Mutational Analysis of a Minibinder Against Clostridial Cytidylate Kinase

The surface of Clostridium cytidylate kinase covered by this binder was largely helical. On one side, an exposed phenylalanine lay among amide and acidic side chains; on the other, several arginines were interspersed with hydrophobic residues. All structures were computed, and each effect on binding was a judgement from how a structure prediction model rated the interface, not a measurement.

Target sequence: MKITITGDLYSGKSSVAKGVCEVMDYTYFSVGELQRRLAVEKGMSIMEYNDYVFQNNLDHEVDNRTMAIGIENENFIFDARLAWYFIPNSFKIYFKVDIDIAVERAMESNRGECENYTCVQEAKERIIGRRRLEVTRFNEIYNIDIDNDSNYDLVIDTSHMTMKAVIEKTIEKLRECSDKK

Starting binder, 69 residues: MTKAERRALIARIARRLPEGGAKYLREQIEELRKRDPDSKQVLKDMFLYLIIFMPDNDEAIDVLVKALQ

Modelled complex:
């Protein structure tokens, strides 16, 4: 089965995807891991590779390699914001999280930097602002709306679930789709 | 500024982000705003570059989010 995942910032999607891959014996792909692999193939550091790609007008290279992975492979999860768009025959999963839970998770990651109302509000504005810019930029470049739930085959709200529970639910839903044959 | 000139500038800034961090990026943004009428478009293109090529650099991405508000 071909699976793509994306989701809200602090939804825990990458950890869930890795857990699902371990249970299902699937290959985990991400843009960062793809870039590192391509850098090794070229004998470059990751920074040298990204520089080479960008300066030589190869900005579609990541998109093209995502499509190639989707064509050449089976039994994988591709973890990337736009993998669902570049691998159209994938089963597309979106992991949601409520903004207040995302802020709580963000504050835990910063580990005691600041917990007052101002820091909480700044974190919230940062998360919201980043998402708005992503939506706008991807719309301008690809003519897509990443906030449209109709893009995705499965939407999972992670706000009140443990990572283990999200992994189990995801596997259950994936097996249901397989069994419909 | 041409598209090629923007790409070269963004690559140059991005190369130094691991060492210079958010402070370096804020300084580069300040310099861009003083000299370049296209500075907003450069910042938009850099934001896209970071979320594609350096998606784990939350600190740099947050600097661009604030600068583009």
């Amino acid at each position: 089965m071909k699976i793509t995942i994306t989701g809200d910032l602090y939804s825990g999607k990458s950890s869930v995807a890795k857990g699902v891959c371990e249970v299902m014996d699937y290959t985990y792909f991400s843009v960062g891991e793809l870039q590192r692999r391509l850098a090794v193939e070229k004998g470059m550091s990751i920074m040298e590779y990204n520089d080479y790609v960008f300066q030589n007008n190869l900005d579609h290279e990541v998109d093209n390699r995502t499509m190639a992975i989707g064509i050449e492979n089976e039994n994988f999860i591709f973890d990337a914001r736009l993998a669902w768009y570049f691998i159209p025959n994938s089963f597309k999963i979106y992991f949601k999280v409520d903004i207040d839970i995302a802020v709580e998770r963000a504050m835990e990651s910063n580990r005691g930097e600041c917990e007052n109302y101002t820091c909480v509000q700044e974190a919230k504005e940062r998360i919201i602002g980043r998402r708005r810019l992503e939506v706008t930029r991807f719309n301008e470049i690809y003519n897509i709306d990443i906030d449209n739930d109709s893009n995705y085959d499965l939407v999972i709200d992670t706000s009140h679930m443990t990572m283990k529970a999200v992994i189990e639910k995801t596997i259950e839903k994936l097996r249901e789709c397989s069994d419909k044959k | 500024m041409t598209k090629a000139e923007r790409r070269a500038l963004i690559a140059r800034i991005a190369r130094r982000l691991p060492e210079g961090g958010a402070k370096y990026l804020r300084e580069q943004i300040e310099e861009l705003r003083k000299r370049d009428p296209d500075s907003k478009q450069v910042l938009k293109d850099m934001f896209l570059y970071l979320i594609i090529f350096m998606p784990d650099n939350d600190e740099a991405i947050d600097v661009l989010v604030k600068a583009l508000q």

In the starting model, the binder's first helix lay against the target's Asp51 to Asp59 stretch. Its third helix reached from the target's Phe54 across to Leu133, Arg137 and Ile141, and its fourth ran alongside Arg126 and Arg130. Each variant was made from the best design so far and compared with it.

K44L, in the binder's third helix, was a probable improvement in predicted binding and was carried forward. Lysine and leucine both packed against the target's Arg137. Leucine presumably kept that contact without placing a second positive charge beside the arginine.

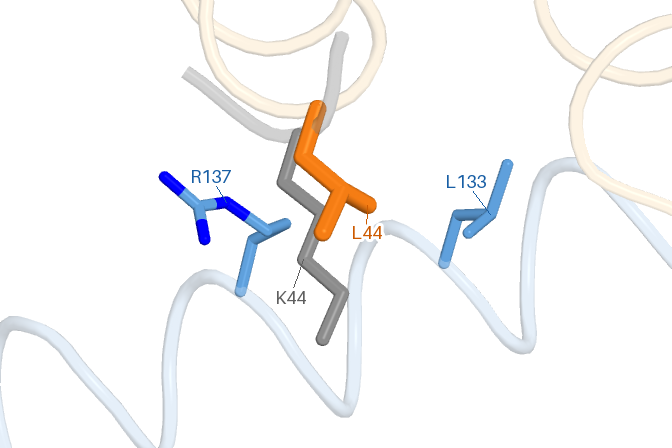
K44L beside the target's Leu133 and Arg137, with the old side chain in gray, the new one in orange and target residues in blue. Here and below, any dashes link polar atoms that lie close in one sampled model; the description keeps to bonds found in a majority of the models.

The K3Q mutant was expected to bind about as avidly as the best design so far, and was not kept. Near the start of the first helix, either side chain only grazed the target's Asn57, so the charge there seemed to matter little.

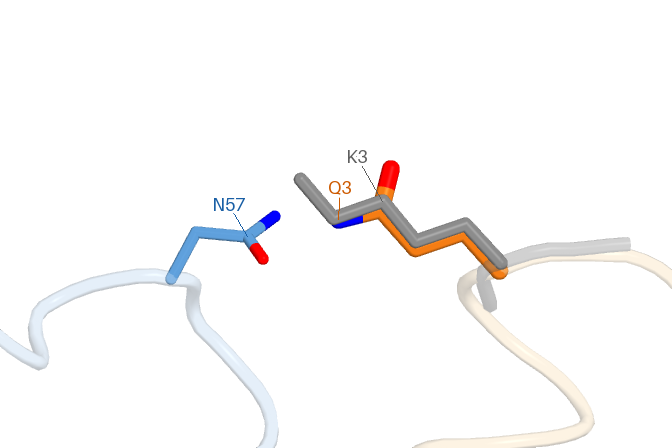
K3Q near the target's Asn57.

Incorporating I61Q, in the fourth helix, was predicted to reduce affinity. Isoleucine had packed against the target's Arg130; glutamine did so too and added a hydrogen bond, while the binder's Asp62 gained a salt bridge to the same arginine. However, the binder's Phe47 lost its contact with the target's Arg137. The new polar interactions may not have repaid the loss of nonpolar packing.

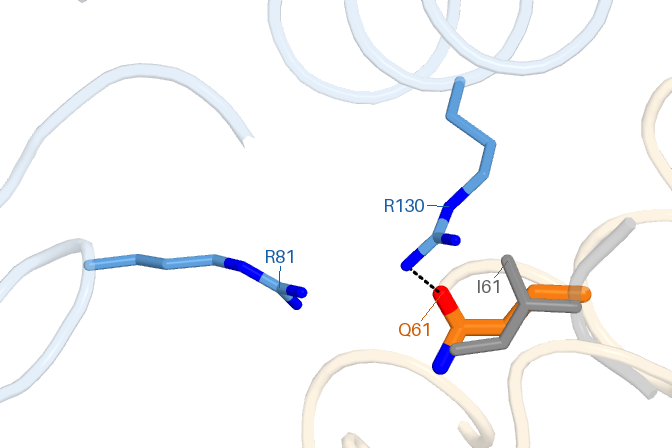
I61Q with the target's Arg81 and Arg130.

When K3T, R7Y and L44Y were made together, recognition of the target was predicted to deteriorate, and the model could no longer place the binder reliably. The binder's Arg7 had packed on the target's Phe54, hydrogen-bonded to that residue's backbone and to Asn57, and formed a salt bridge with Asp59. Tyrosine could not supply that charge, making R7Y a plausible cause, although the three mutations were not separated.

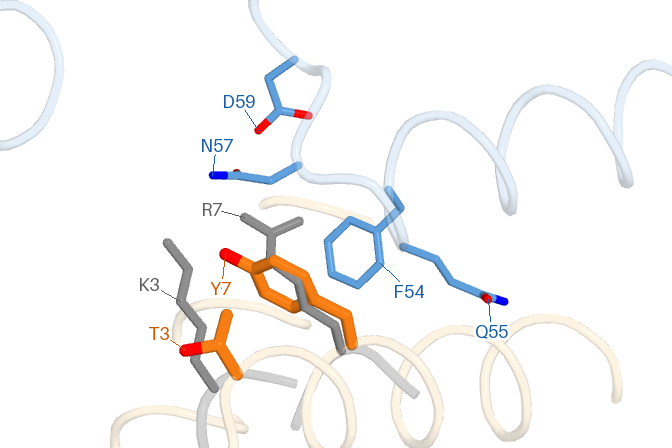
R7Y and K3T with the target's Phe54, Gln55, Asn57 and Asp59.

The combination of R7G, Y49F and E59D probably impaired binding in the model. Glycine, lacking a side chain, gave up the polar network of the binder's Arg7 and scarcely reached the target's Phe54. Phenylalanine at binder position 49 still packed on Phe54 and added the target's Asn50, while shortening the binder's Glu59 removed a marginal contact with the target's Arg111. The arginine again seemed the likeliest loss, though it was not tested alone.

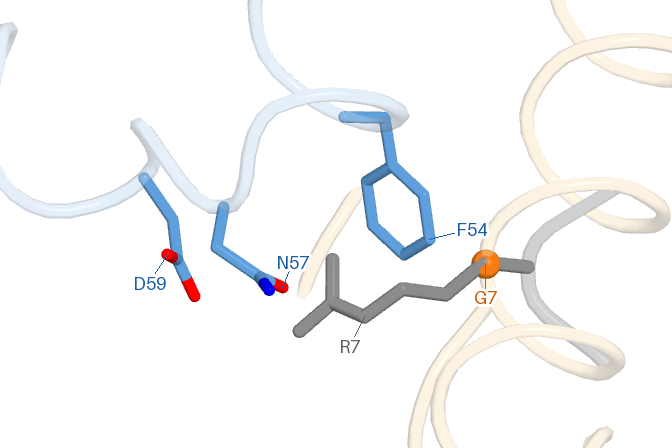
R7G with the target's Phe54, Asn57 and Asp59.

V65R, in the fourth helix, probably left the predicted binding about as tight as before, and was set aside. Valine had packed on the target's Gly129, Arg130 and Leu133; arginine kept Gly129 and Leu133, perhaps through its long aliphatic stem. New hydrogen bonds from the binder's Pro55 backbone to the target's Arg130, and from its Asp58 to the target's Tyr10, may have offset the lost packing.

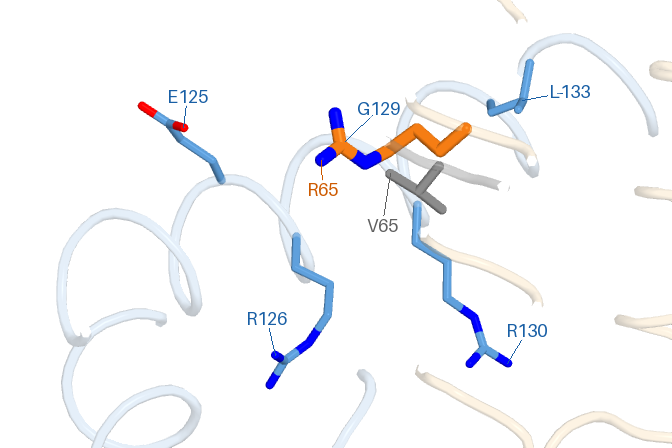
V65R with the target's Arg126, Gly129, Arg130 and Leu133.

Together, L48R, I51V and E59L amounted to a large predicted impairment, with no dependable binding mode remaining. The binder's Leu48 had packed on the target's Ile141, whereas its Ile51 and Glu59 had made only glancing contacts. An arginine at position 48 might have been repelled by the target's nearby Arg137, but the other two mutations could have contributed.

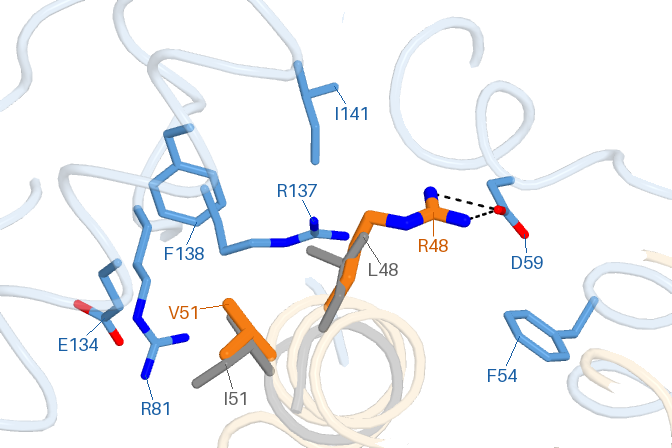
L48R and I51V with target residues including Glu134, Arg137, Phe138 and Ile141.

The F47K mutant was expected to bind far less avidly than the best design so far. From the third helix, the phenylalanine ring had lain against the target's Leu133, Glu134 and Arg137; with lysine, no convincing complex was obtained. A flexible, charged chain was probably a poor substitute for a broad nonpolar surface in a site flanked by arginines.

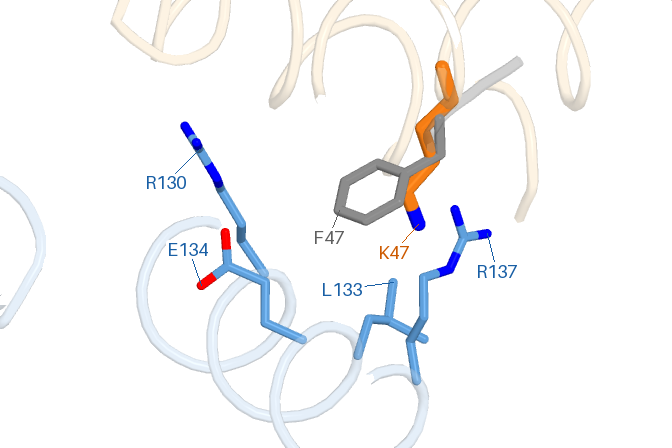
F47K with the target's Arg130, Leu133, Glu134 and Arg137.

Incorporating F47M was also predicted to reduce affinity, though less severely. Methionine kept the target's Leu133 and reached Arg130, but lost Glu134 and Arg137. Taken with the lysine result, this suggested that hydrophobicity met only part of the requirement, and that the size and flatness of the ring mattered too.

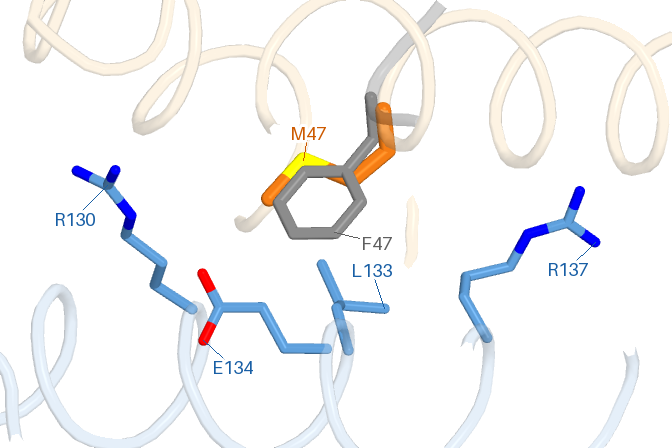
F47M with the target's Arg130, Leu133, Glu134 and Arg137.

With V65T, recognition of the target was predicted to deteriorate. Threonine retained the target's Gly129 and Leu133 but not Arg130, and the binder's Phe47 came away from the target's Arg137. Since V65R had also given up Arg130, that loss alone was an insufficient explanation. Threonine may have suffered from holding a hydroxyl close to a nonpolar patch, without the compensating bonds seen with arginine.

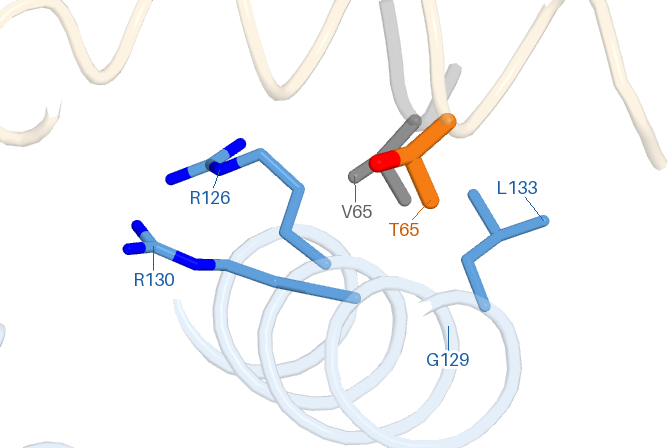
V65T with the target's Arg126, Gly129, Arg130 and Leu133.

L48D probably improved binding in the model, and joined K44L in the best design so far. The leucine's packing on the target's Ile141 gave way to a salt bridge with Arg137, which the binder's Asp45 ceased to make. Position 48 may have been the better place from which to pair with this arginine, enough to outweigh the lost hydrophobic contact.

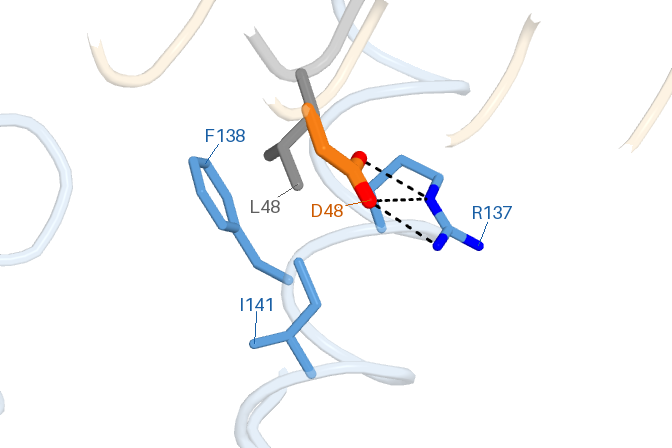
L48D with the target's Arg137, Phe138 and Ile141.

The combination of I10Y, L44Y and V65I probably left the modelled binder holding the target less tightly. The tyrosines preserved their predecessors' contacts, position 10 with the target's Phe54 and position 44 with Arg137. Isoleucine at position 65 kept Arg130 but lost Gly129 and Leu133, and the binder's Phe53 left the target's Asn50. The added bulk may have disturbed the fit, but no single mutation could be blamed.

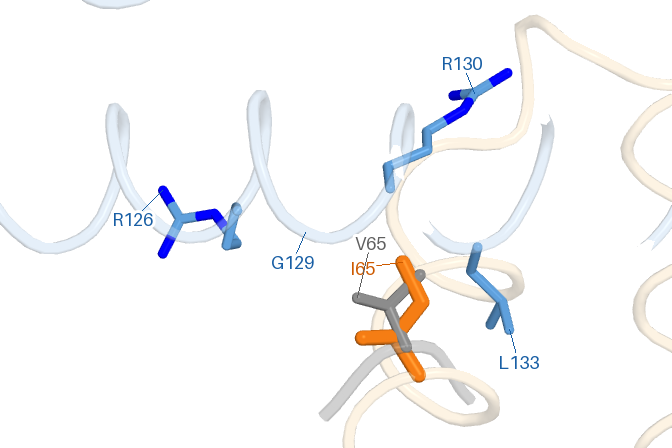
V65I with the target's Arg126, Gly129, Arg130 and Leu133.

K34R, in the second helix, was a probable improvement in predicted binding and was retained. Neither lysine nor arginine touched the target consistently, so the contacts offered no explanation.

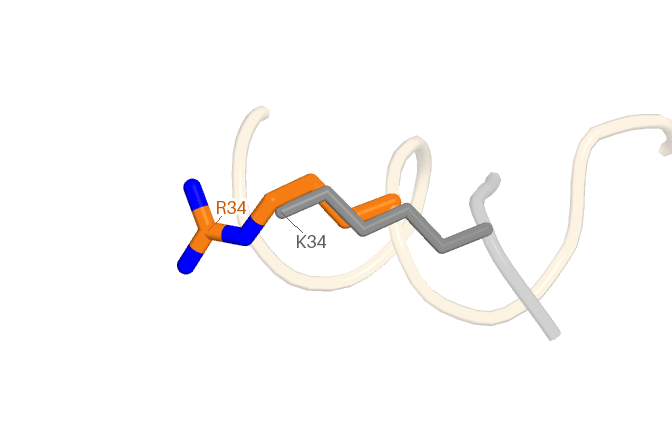
K34R, with no target residue close enough to be drawn.

The L64I mutant was expected to bind much as the best design so far did, and was not adopted. This fourth-helix position had no stable contact with the target before or after, consistent with little effect from exchanging similar hydrophobic residues.

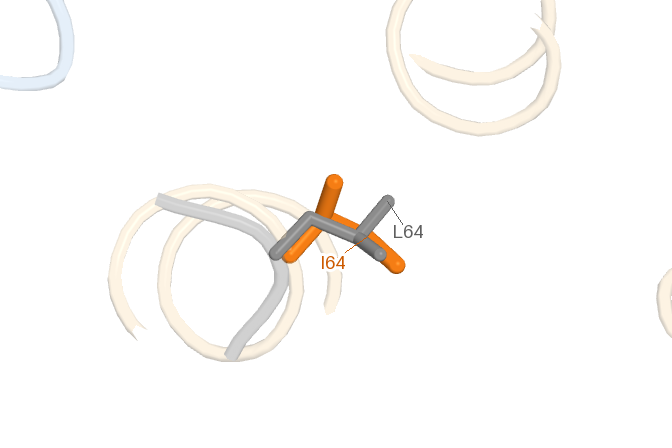
L64I, with no target residue close enough to be drawn.

Incorporating A11V, I29V and I52L was predicted to boost affinity, and all three were carried forward. Binder position 11 shifted from the target's Phe54 to Asp51, and position 29 remained out of steady contact. Where isoleucine at position 52 had only brushed the target's Gln35 and Asp59, leucine made a backbone hydrogen bond to Gln35. The binder's Tyr49 also gained a hydrogen bond to the target's Asp51, and its Phe53 packed on Gln35, while its Ile51 exchanged the target's Phe138 for Glu134. The interface appeared to have settled differently, and credit could not be assigned to one mutation.

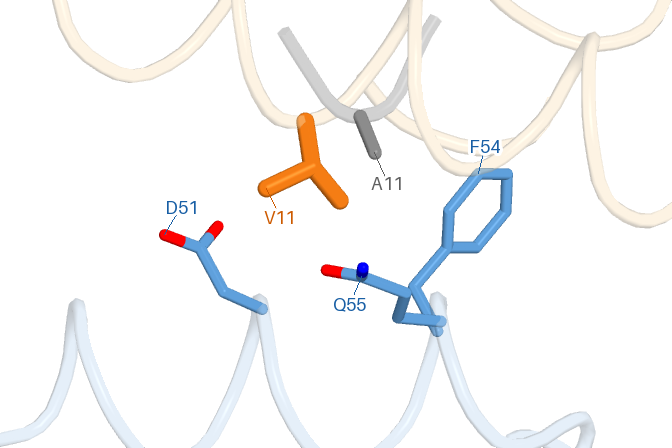
A11V with the target's Asp51, Phe54 and Gln55.

When the reversion L44K was made, predicted recognition continued essentially unaltered, and leucine stayed. Lysine again packed on the target's Arg137, bringing like charges close together. The earlier advantage of leucine therefore seemed to depend on context; the binder's Asp48, now paired with that arginine, may have softened the repulsion.

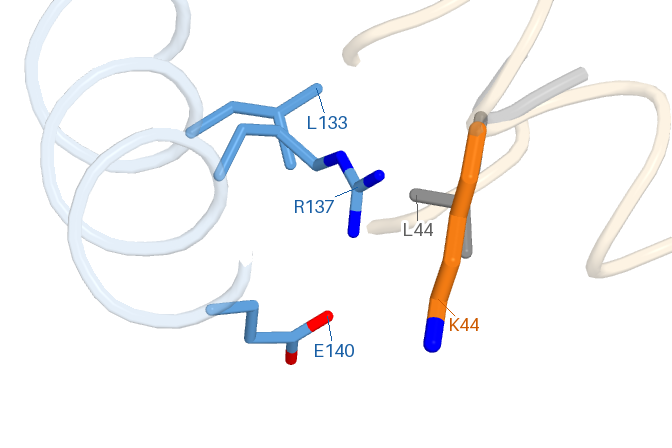
L44K with the target's Leu133, Arg137 and Glu140.

F53I, in the third helix, probably impaired binding severely in the model. Phenylalanine had packed on the target's Gln35, Asn50, Val53 and Phe54. Isoleucine packed on only Asn50 and Phe54 of these, meeting Gln35 through a backbone hydrogen bond. Further away, the binder's Leu44 lost the target's Arg137, and other contacts shifted. The smaller, branched side chain apparently could not fill the site occupied by the ring.

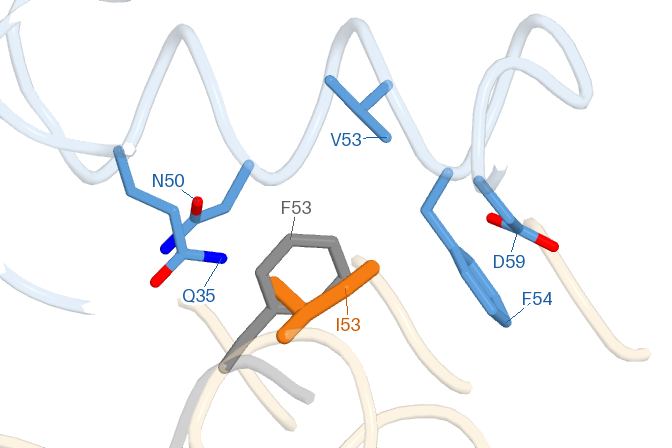
F53I with the target's Gln35, Asn50, Val53 and Phe54.

The best design overall carried A11V, I29V, K34R, K44L, L48D and I52L. It was predicted to bind far better than the starting design, and its interface was modelled with confidence.

Final binder: MTKAERRALIVRIARRLPEGGAKYLREQVEELRRRDPDSKQVLLDMFDYLILFMPDNDEAIDVLVKALQ

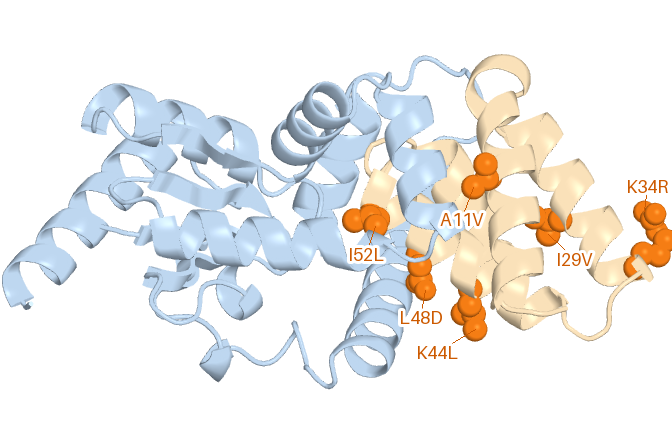
The final complex, with the target in pale blue, the binder in pale orange and side chains that differ from the start as orange spheres.

Overall, the predictions favored two aromatic anchors on the binder's third helix: Phe47 against the target's Leu133, Glu134 and Arg137, and Phe53 against Gln35, Asn50, Val53 and Phe54. They also favored complementary charge, most directly an aspartate at binder position 48 facing the target's Arg137. The final model retained salt bridges from the binder's Arg7, Arg15 and Asp58 to the target's Asp59, Asp51 and Arg130, respectively, although none of these was tested in isolation. Nonpolar side chains suited binder positions 61 and 65 beside the target's Arg130, with arginine tolerated at 65, while position 44 accepted leucine or, in the later background, lysine. The changes to avoid, on these predictions, were loss of either aromatic ring, glutamine at 61, threonine at 65 and, less certainly, removal of Arg7 or a positive charge at 48.